# Reading a nanobody interface with an immunity repressor

We begin with a nanobody of 118 residues that sits side-on against its target, an immunity repressor, using its framework as well as its CDR loops. Every structure and outcome we discuss is a computed prediction, and none has been tested at the bench.

Here is the target: MTAQGMTIYEPFTLGRLIKNLRDLPPDTKVRGLDGIVHSYRGWYERNATTPTGLVNTAGDLADFYQSDIGETMGGWKGGDYIISADELIYYADYGDSGPLIIGLEPTEDDGTYTPVLLADRHYLL

And here is our starting binder: QVQLQESGGGLVQPGGSLRLSCIASGRSVDDYFMGWFRQVPGKERTFVSGIKPGGDKTYYVNSVKGRFTISRDRAKNTVYLQMNSLKPEDTAVYYCAAIDTGIGPYYWGQGTQVTVSS

The two are predicted to dock like this:
């Protein structure tokens, strides 16, 4: 939401993504998310989810992402990391760069929800 | 590159059971997120169930939870979908998929028809 001509955005943590999915009717169609978390470019404690063309329901996706919390994911430089709801979530294949997820919005063509992505890969704090 | 072959589909009455098999060749089923999808004519192919590489974490869409069980037999390089308490709404072509958790495409089998009808 924009105030005073400045964009104030709140990038999604994994937990916020789950909450936003839960806020939708559970049978709501969502394109572009698969419910599977992996490390972002193998970086320590950063979440990512792979871009996909698949359609799943909001309820199923929320359950899938919730079930990932506490599971182990590997880093690029070695070591195992525990998936945390409190870390930001990127939209990227394993090993690739990609944008932060900042929202979920319906498409104009069929009303199917899709992730809203920050074009800038770095959040300016 | 992995190649996948489904089997075990058929005609069954409501409340019945079927076990689908997906035999992989070329690569281990443990190298991929292995999934089952289904498709009704005129509709999109939809996810049903999956199992992570390394063997322990499974996923089920809510419409099949408690009725379907995905499993893996590494010695036979095979993934199974045990389908119990089948309903007419489970009627579809079922596809096995190998999904690379890194970069790469989905690898699909040819599909097997499941028909639940009285």

We number sequentially along each chain, without an antibody numbering scheme. On the hydrophobic side, binder F33 rests on target I36, binder F37 and Y106 on target L54, and binder F47 and Y59 on target F64.

On the polar side, binder E44 forms a salt bridge with target R31, as binder K65 does with target D63. Binder V61 leans on target D60, and binder N62 hydrogen-bonds to target D60 and D63. In CDR2, Y59 hydrogen-bonds to target D68, while K57 bonds to target S67 and lies against E71.

All substitutions are in the binder. We compare each variant with the reference, the best design so far, which for now is this one.

## 1. K57R and Y106F

Make K57R and Y106F, and the binder is predicted to bind far less readily. In the reference, K57 meets target S67 and E71, and Y106 covers target L54. Both changes look conservative: arginine keeps the charge in a broader group, and phenylalanine drops only a hydroxyl. Yet the variant cannot be placed reliably on the target, so we have no new contacts to tell us which change matters. We keep the starting design.

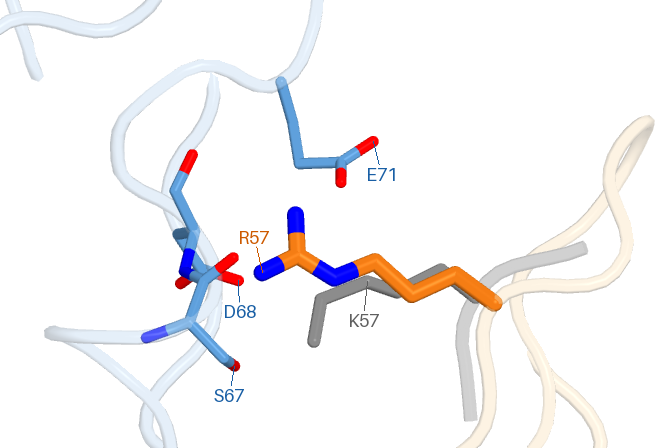
K57R, overlaid on the reference pose near target S67, D68 and E71, with the old side chain gray, the new one orange and target residues blue. These views use one predicted model apiece and draw its polar contacts as dashes; the text counts only contacts that most of the models share.

## 2. F33M, K57N and G102W

With F33M, K57N and G102W in place, the binder is expected to bind much worse. A flexible chain replaces the ring on target I36, and a short amide replaces the lysine at target S67. In CDR3, a glycine that grazes target D93 and Y94 becomes a bulky tryptophan. No dependable pose emerges, and any of these could be responsible. The reference stands.

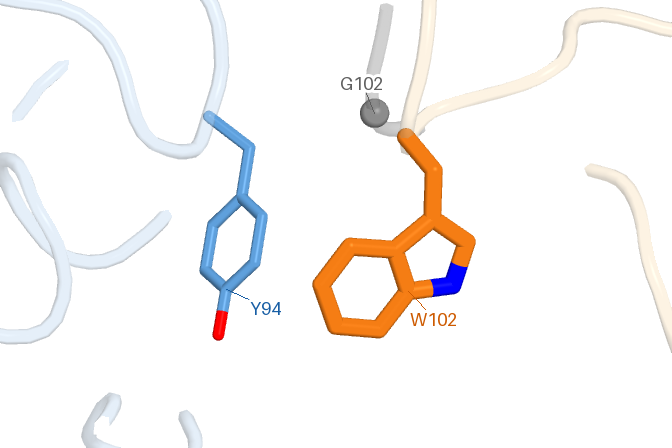
G102W beside target Y94, superimposed on the reference pose.

## 3. K52Y and G102D

The K52Y, G102D variant's predicted grip is far looser. Binder K52, in CDR2, has no lasting contact to lose, and G102 only brushes target D93 and Y94, yet the placement becomes uncertain. Perhaps the new aspartate is repelled by target D93, or the tyrosine fits poorly. We keep neither.

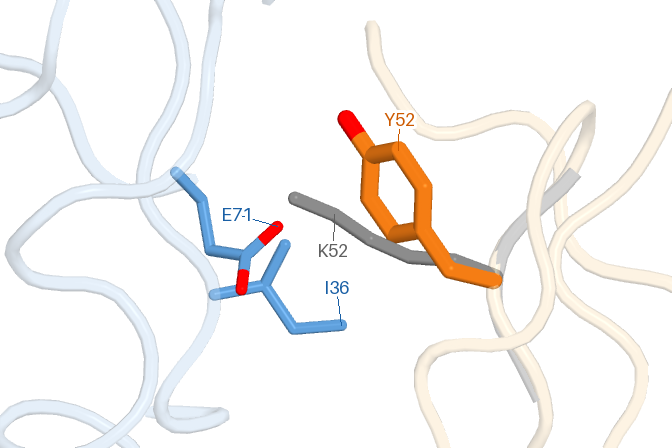
K52Y near target I36 and E71, laid onto the reference pose.

## 4. F33I, Y59L and I103Y

According to the modelling, F33I, Y59L and I103Y sharply decrease binding. Leucine cannot reproduce the hydrogen bond from Y59 to target D68, and the rings against target I36 and F64 are gone. Binder position 103, which skims target D93, grows larger. Lost aromatic packing is a reasonable guess, though we have no trustworthy pose to check. The reference is unchanged.

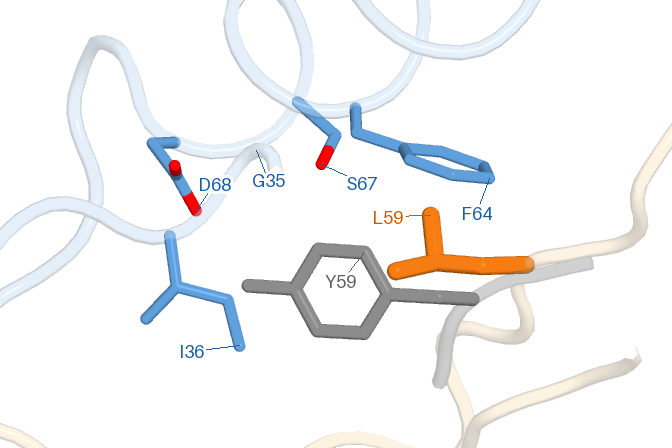
Y59L among target I36, F64, S67 and D68.

## 5. V29I, K52R and G104S

Introduce V29I, K52R and G104S, and the binder is predicted to bind more readily. Binder positions 29 and 104 make no consistent contact before or after. At position 52, however, where lysine finds no regular partner, arginine forms a salt bridge with target D68, hydrogen-bonds to the backbone of target V37 and lies against target M73.

Why would the same charge behave so differently? Arginine reaches farther, and its flat guanidinium group donates hydrogen bonds in several directions, which suits an acid and a backbone lying close together. That makes it the likely contributor, although the substitutions are not tested separately. All three pass into our new reference.

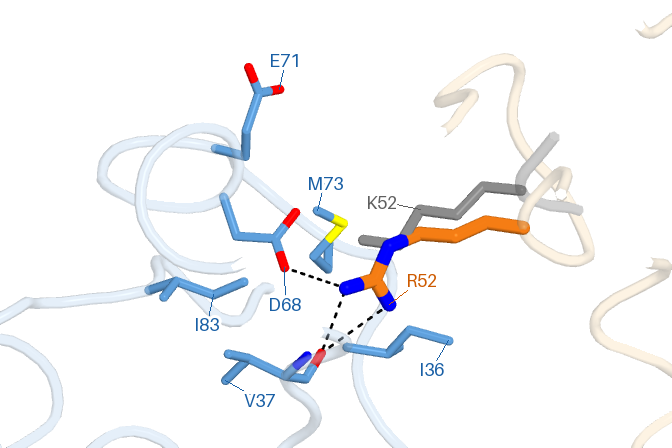
K52R with target I36, V37, D68 and M73.

## 6. T101S, G102E and S104V

With T101S, G102E and S104V in CDR3, predicted binding is much worse. Binder T101 grazes target T50 and Y94, whereas serine settles against that tyrosine. Binder E102 just brushes target Y94, as glycine does, and position 104 remains without a steady partner. These contacts don't explain the loss; a change in the loop's flexibility or charge might. We stay with variant 5.

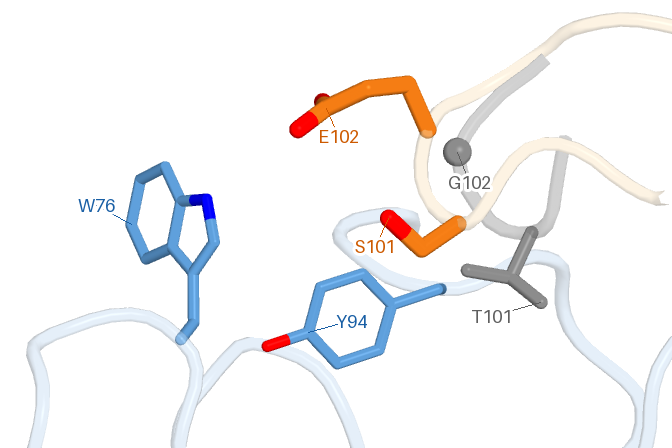
T101S and G102E near target W76 and Y94.

## 7. P53E and I103L

The P53E, I103L variant's computed grip is far tighter. Neither proline nor glutamate at binder position 53 holds a contact, and L103 gains only a glancing touch on target D93, where isoleucine has none that lasts. That is too little to account for the gain. Removing proline might relax the backbone next to binder R52, or leucine might help CDR3 settle, but both ideas are inference. We carry both forward, and this becomes the reference.

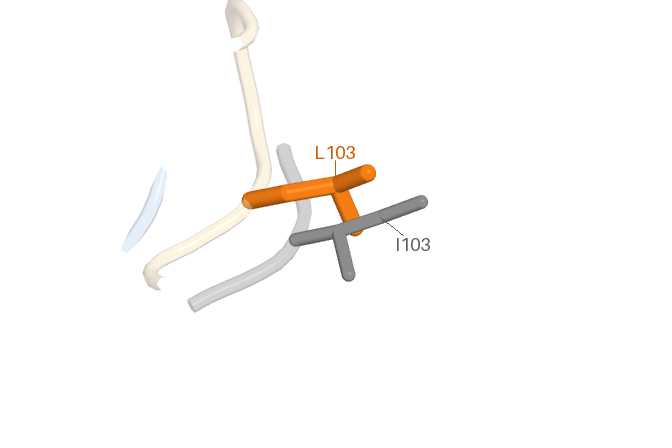
I103L, with no target residue near enough to be drawn.

## 8. R52I, Y59D and G102K

In the modelling, R52I, Y59D and G102K greatly decrease binding. In our current reference, R52 engages target V37 and D68, while Y59 lies across target I36, F64 and D68 and hydrogen-bonds to that aspartate. This variant removes those partners, puts an acid where it may repel target D68, and adds a lysine near target D93. It finds no convincing pose, and we retain variant 7.

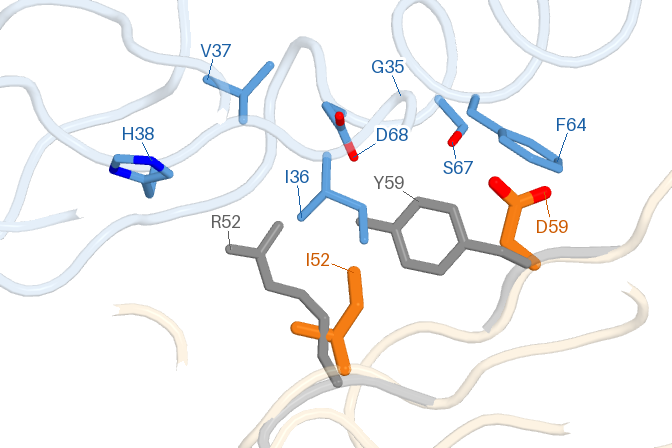
R52I and Y59D on the reference pose, with target I36, V37, F64 and D68.

## 9. F33L, K57E and Y59D

Make F33L, K57E and Y59D, and the binder is expected to bind far less readily. The rings covering target I36 disappear, and acids replace the side chains that meet target E71 and D68. Charge repulsion is a natural suspect, but with the placement unresolved we cannot separate it from lost packing. We set this variant aside.

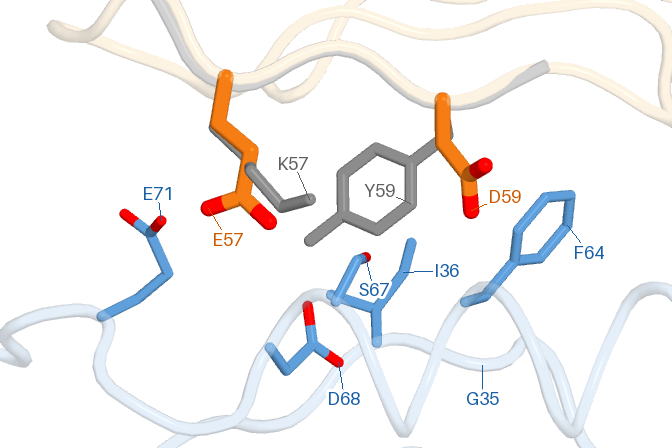
Y59D and K57E overlaid on the reference pose, near target F64, S67, D68 and E71.

## 10. Y59A and G102Y

With Y59A and G102Y in place, the binder is predicted to bind much worse. Alanine offers neither the ring that spans target I36 and F64 nor the hydroxyl for target D68. The tyrosine added near target Y94 evidently does not compensate, and may do harm itself. There is no reliable pose, and neither substitution is kept.

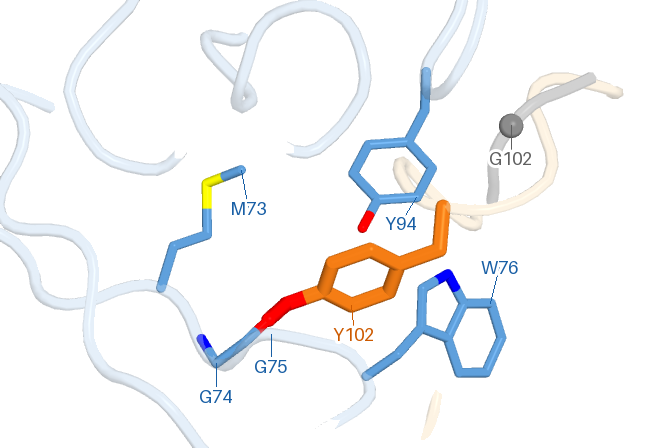
G102Y near target M73, W76 and Y94.

## 11. R52K, E53P and L103I

The R52K, E53P, L103I variant's modelled grip is far looser. Each substitution restores a starting residue. Lysine only grazes target V37, losing arginine's backbone hydrogen bond there and its salt bridge to target D68. Binder position 53 still has no steady contact, and I103 loses the light touch on target D93. This supports the idea that charge alone is insufficient at position 52, though again the changes come together. Variant 7 remains the reference.

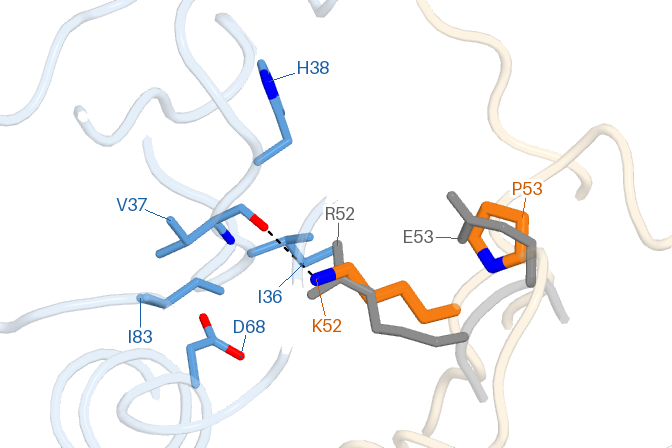
R52K and E53P with target I36, V37, H38 and D68.

## 12. R52Y, Y59H and Y106D

According to the prediction, R52Y, Y59H and Y106D strongly decrease binding. Tyrosine cannot replace arginine's salt bridge to target D68, histidine offers a smaller ring to target I36 and F64, and aspartate brings charge to the hydrophobic target L54. Each could plausibly hurt, and no clear pose distinguishes them. We keep none.

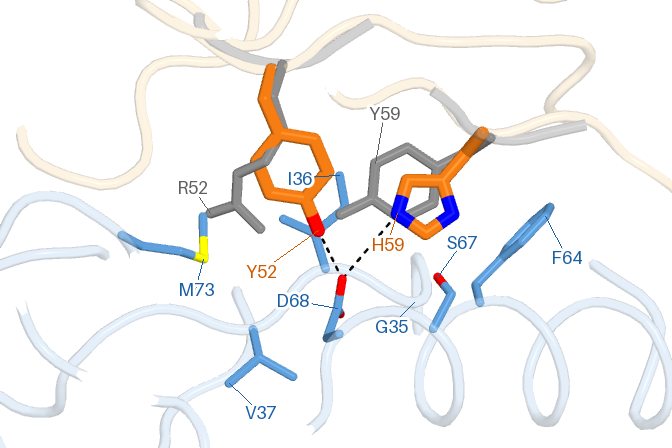
R52Y and Y59H among target I36, V37, F64 and D68.

## 13. K57N, G102D and L103E

Introduce K57N, G102D and L103E, and the binder is predicted to bind far less readily. Reference K57 hydrogen-bonds to both the side chain and backbone of target S67 and lies along target E71; asparagine may be too short for that. Meanwhile, the CDR3 residues that skim target D93 become acidic, which could repel it. The binding arrangement is uncertain, and the reference holds.

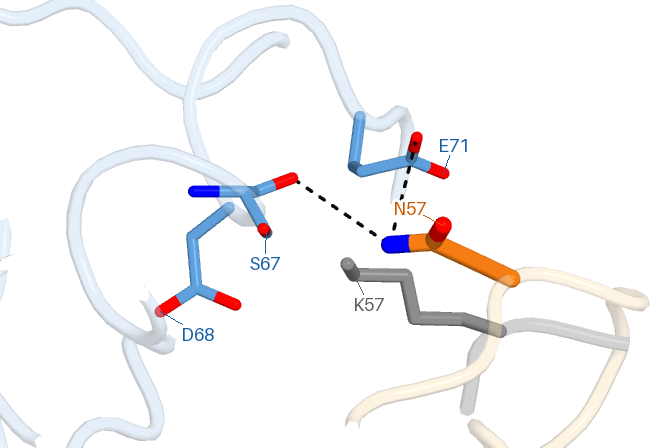
K57N beside target S67, D68 and E71.

## 14. R52Y, Y59T and T101P

With R52Y, Y59T and T101P, expected binding is much worse. Target D68 again loses its arginine and tyrosine partners, and threonine is probably too small to cover target I36 and F64. Proline also constrains CDR3 where it brushes target Y94. Without a credible pose we cannot apportion the loss, and nothing carries forward.

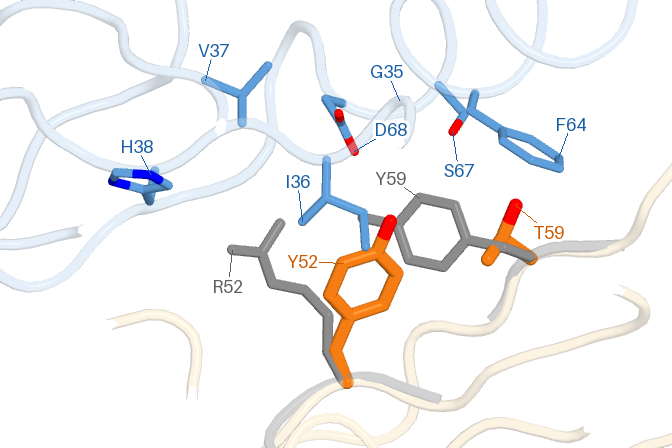
R52Y and Y59T laid onto the reference pose, with target I36, V37, F64 and D68.

## 15. R52N and G102M

The R52N, G102M variant's predicted hold is far looser. Asparagine can donate hydrogen bonds, but lacks the length and charge with which arginine links target V37 and D68. Methionine adds bulk where glycine lightly meets target D93 and Y94. Either might explain why no firm placement emerges. We stay with the reference.

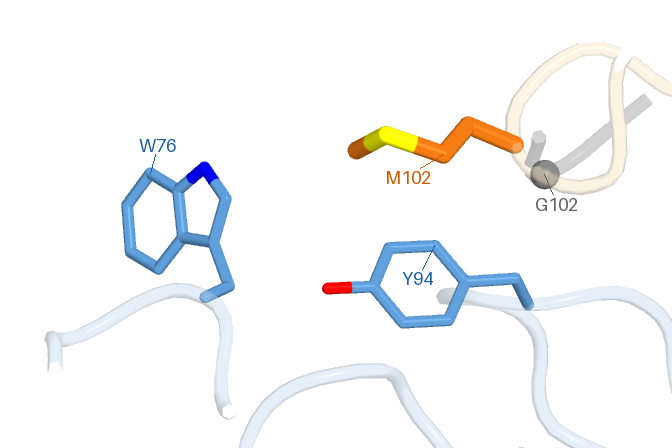
G102M near target W76 and Y94, superimposed on the reference pose.

## 16. F33L, R52V and K57A

In the computed comparison, F33L, R52V and K57A sharply decrease binding. Valine and alanine cannot make the old side-chain bonds to target V37, D68 and S67, and leucine replaces the ring on target I36. We get no dependable pose, plausibly because so much polar anchoring goes at once. The reference is unchanged.

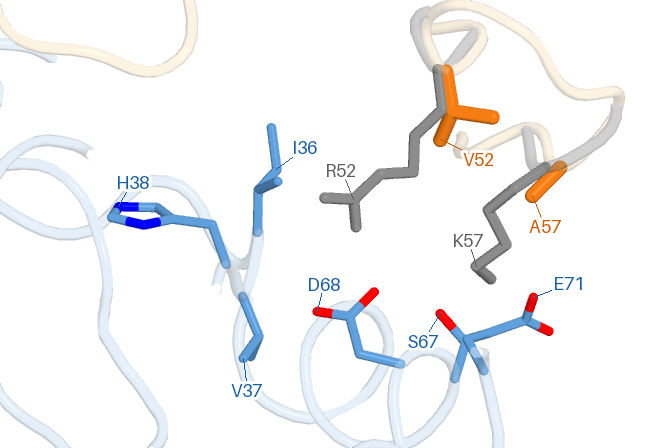
R52V and K57A on the reference pose, with target V37, S67, D68 and E71.

## 17. F33L, R52L and T101F

Make F33L, R52L and T101F, and the binder is expected to bind far less readily. Leucines replace both the ring on target I36 and the arginine paired with target D68, while a large phenylalanine arrives where threonine grazes target Y94. Hydrophobic bulk seems a poor exchange for the salt bridge, but the pose is too uncertain to confirm that. We keep none of these.

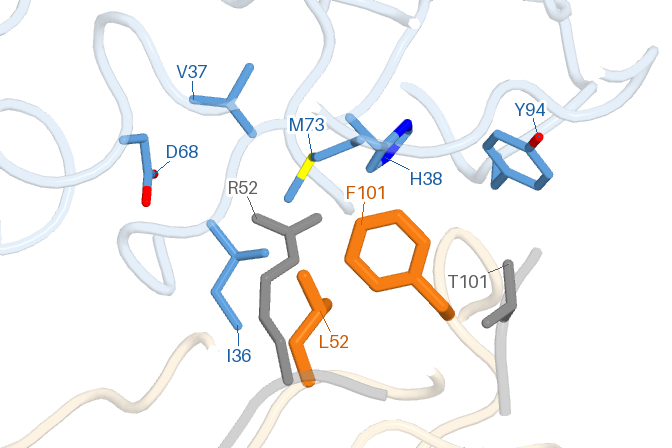
T101F and R52L overlaid on the reference pose, with target V37, D68, M73 and Y94.

## The resulting design

Our best design overall is variant 7, which carries V29I, K52R, P53E, I103L and G104S. It is predicted to bind far better than the start, and its interface is modelled with confidence.

Here is its sequence: QVQLQESGGGLVQPGGSLRLSCIASGRSIDDYFMGWFRQVPGKERTFVSGIREGGDKTYYVNSVKGRFTISRDRAKNTVYLQMNSLKPEDTAVYYCAAIDTGLSPYYWGQGTQVTVSS

It keeps the starting contacts and adds those of binder R52 with target V37 and D68. Binder S104, without a partner when first introduced, now hydrogen-bonds to target D93, which hints that CDR3 sits differently.

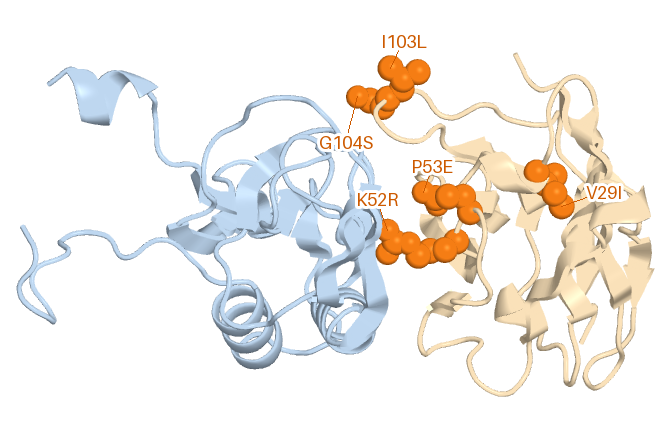
The whole final complex, with the target pale blue, the binder pale orange and side chains that differ from the start as orange spheres.

## What this target wants from a binder

The predictions favor aromatic cover for the target's hydrophobic residues: binder F33 and Y59 on target I36, F47 and Y59 on target F64, and F37 and Y106 on target L54. Binder E44, V61, N62 and K65 meet the charged target residues R31, D60 and D63, although we never vary these framework positions.

In CDR2, they favor arginine at 52 to link target D68 with the V37 backbone, tyrosine at 59 to bond to that same aspartate, and lysine at 57 along target S67 and E71. Binder E53 and L103 are favored as a pair, for reasons the contacts leave open, and serine at 104 supplies a small polar partner for target D93.

Our cautions come from combined substitutions, so they are inferences. The predictions argue against shortening binder positions 52, 57 or 59, giving up the interface rings, or placing acids opposite target D68, E71 or D93. They also favor leaving glycine at binder position 102, since every variant that replaces it fares far worse. Finally, they suggest treating lysine and arginine as distinct choices, because shape appears to matter here as well as charge.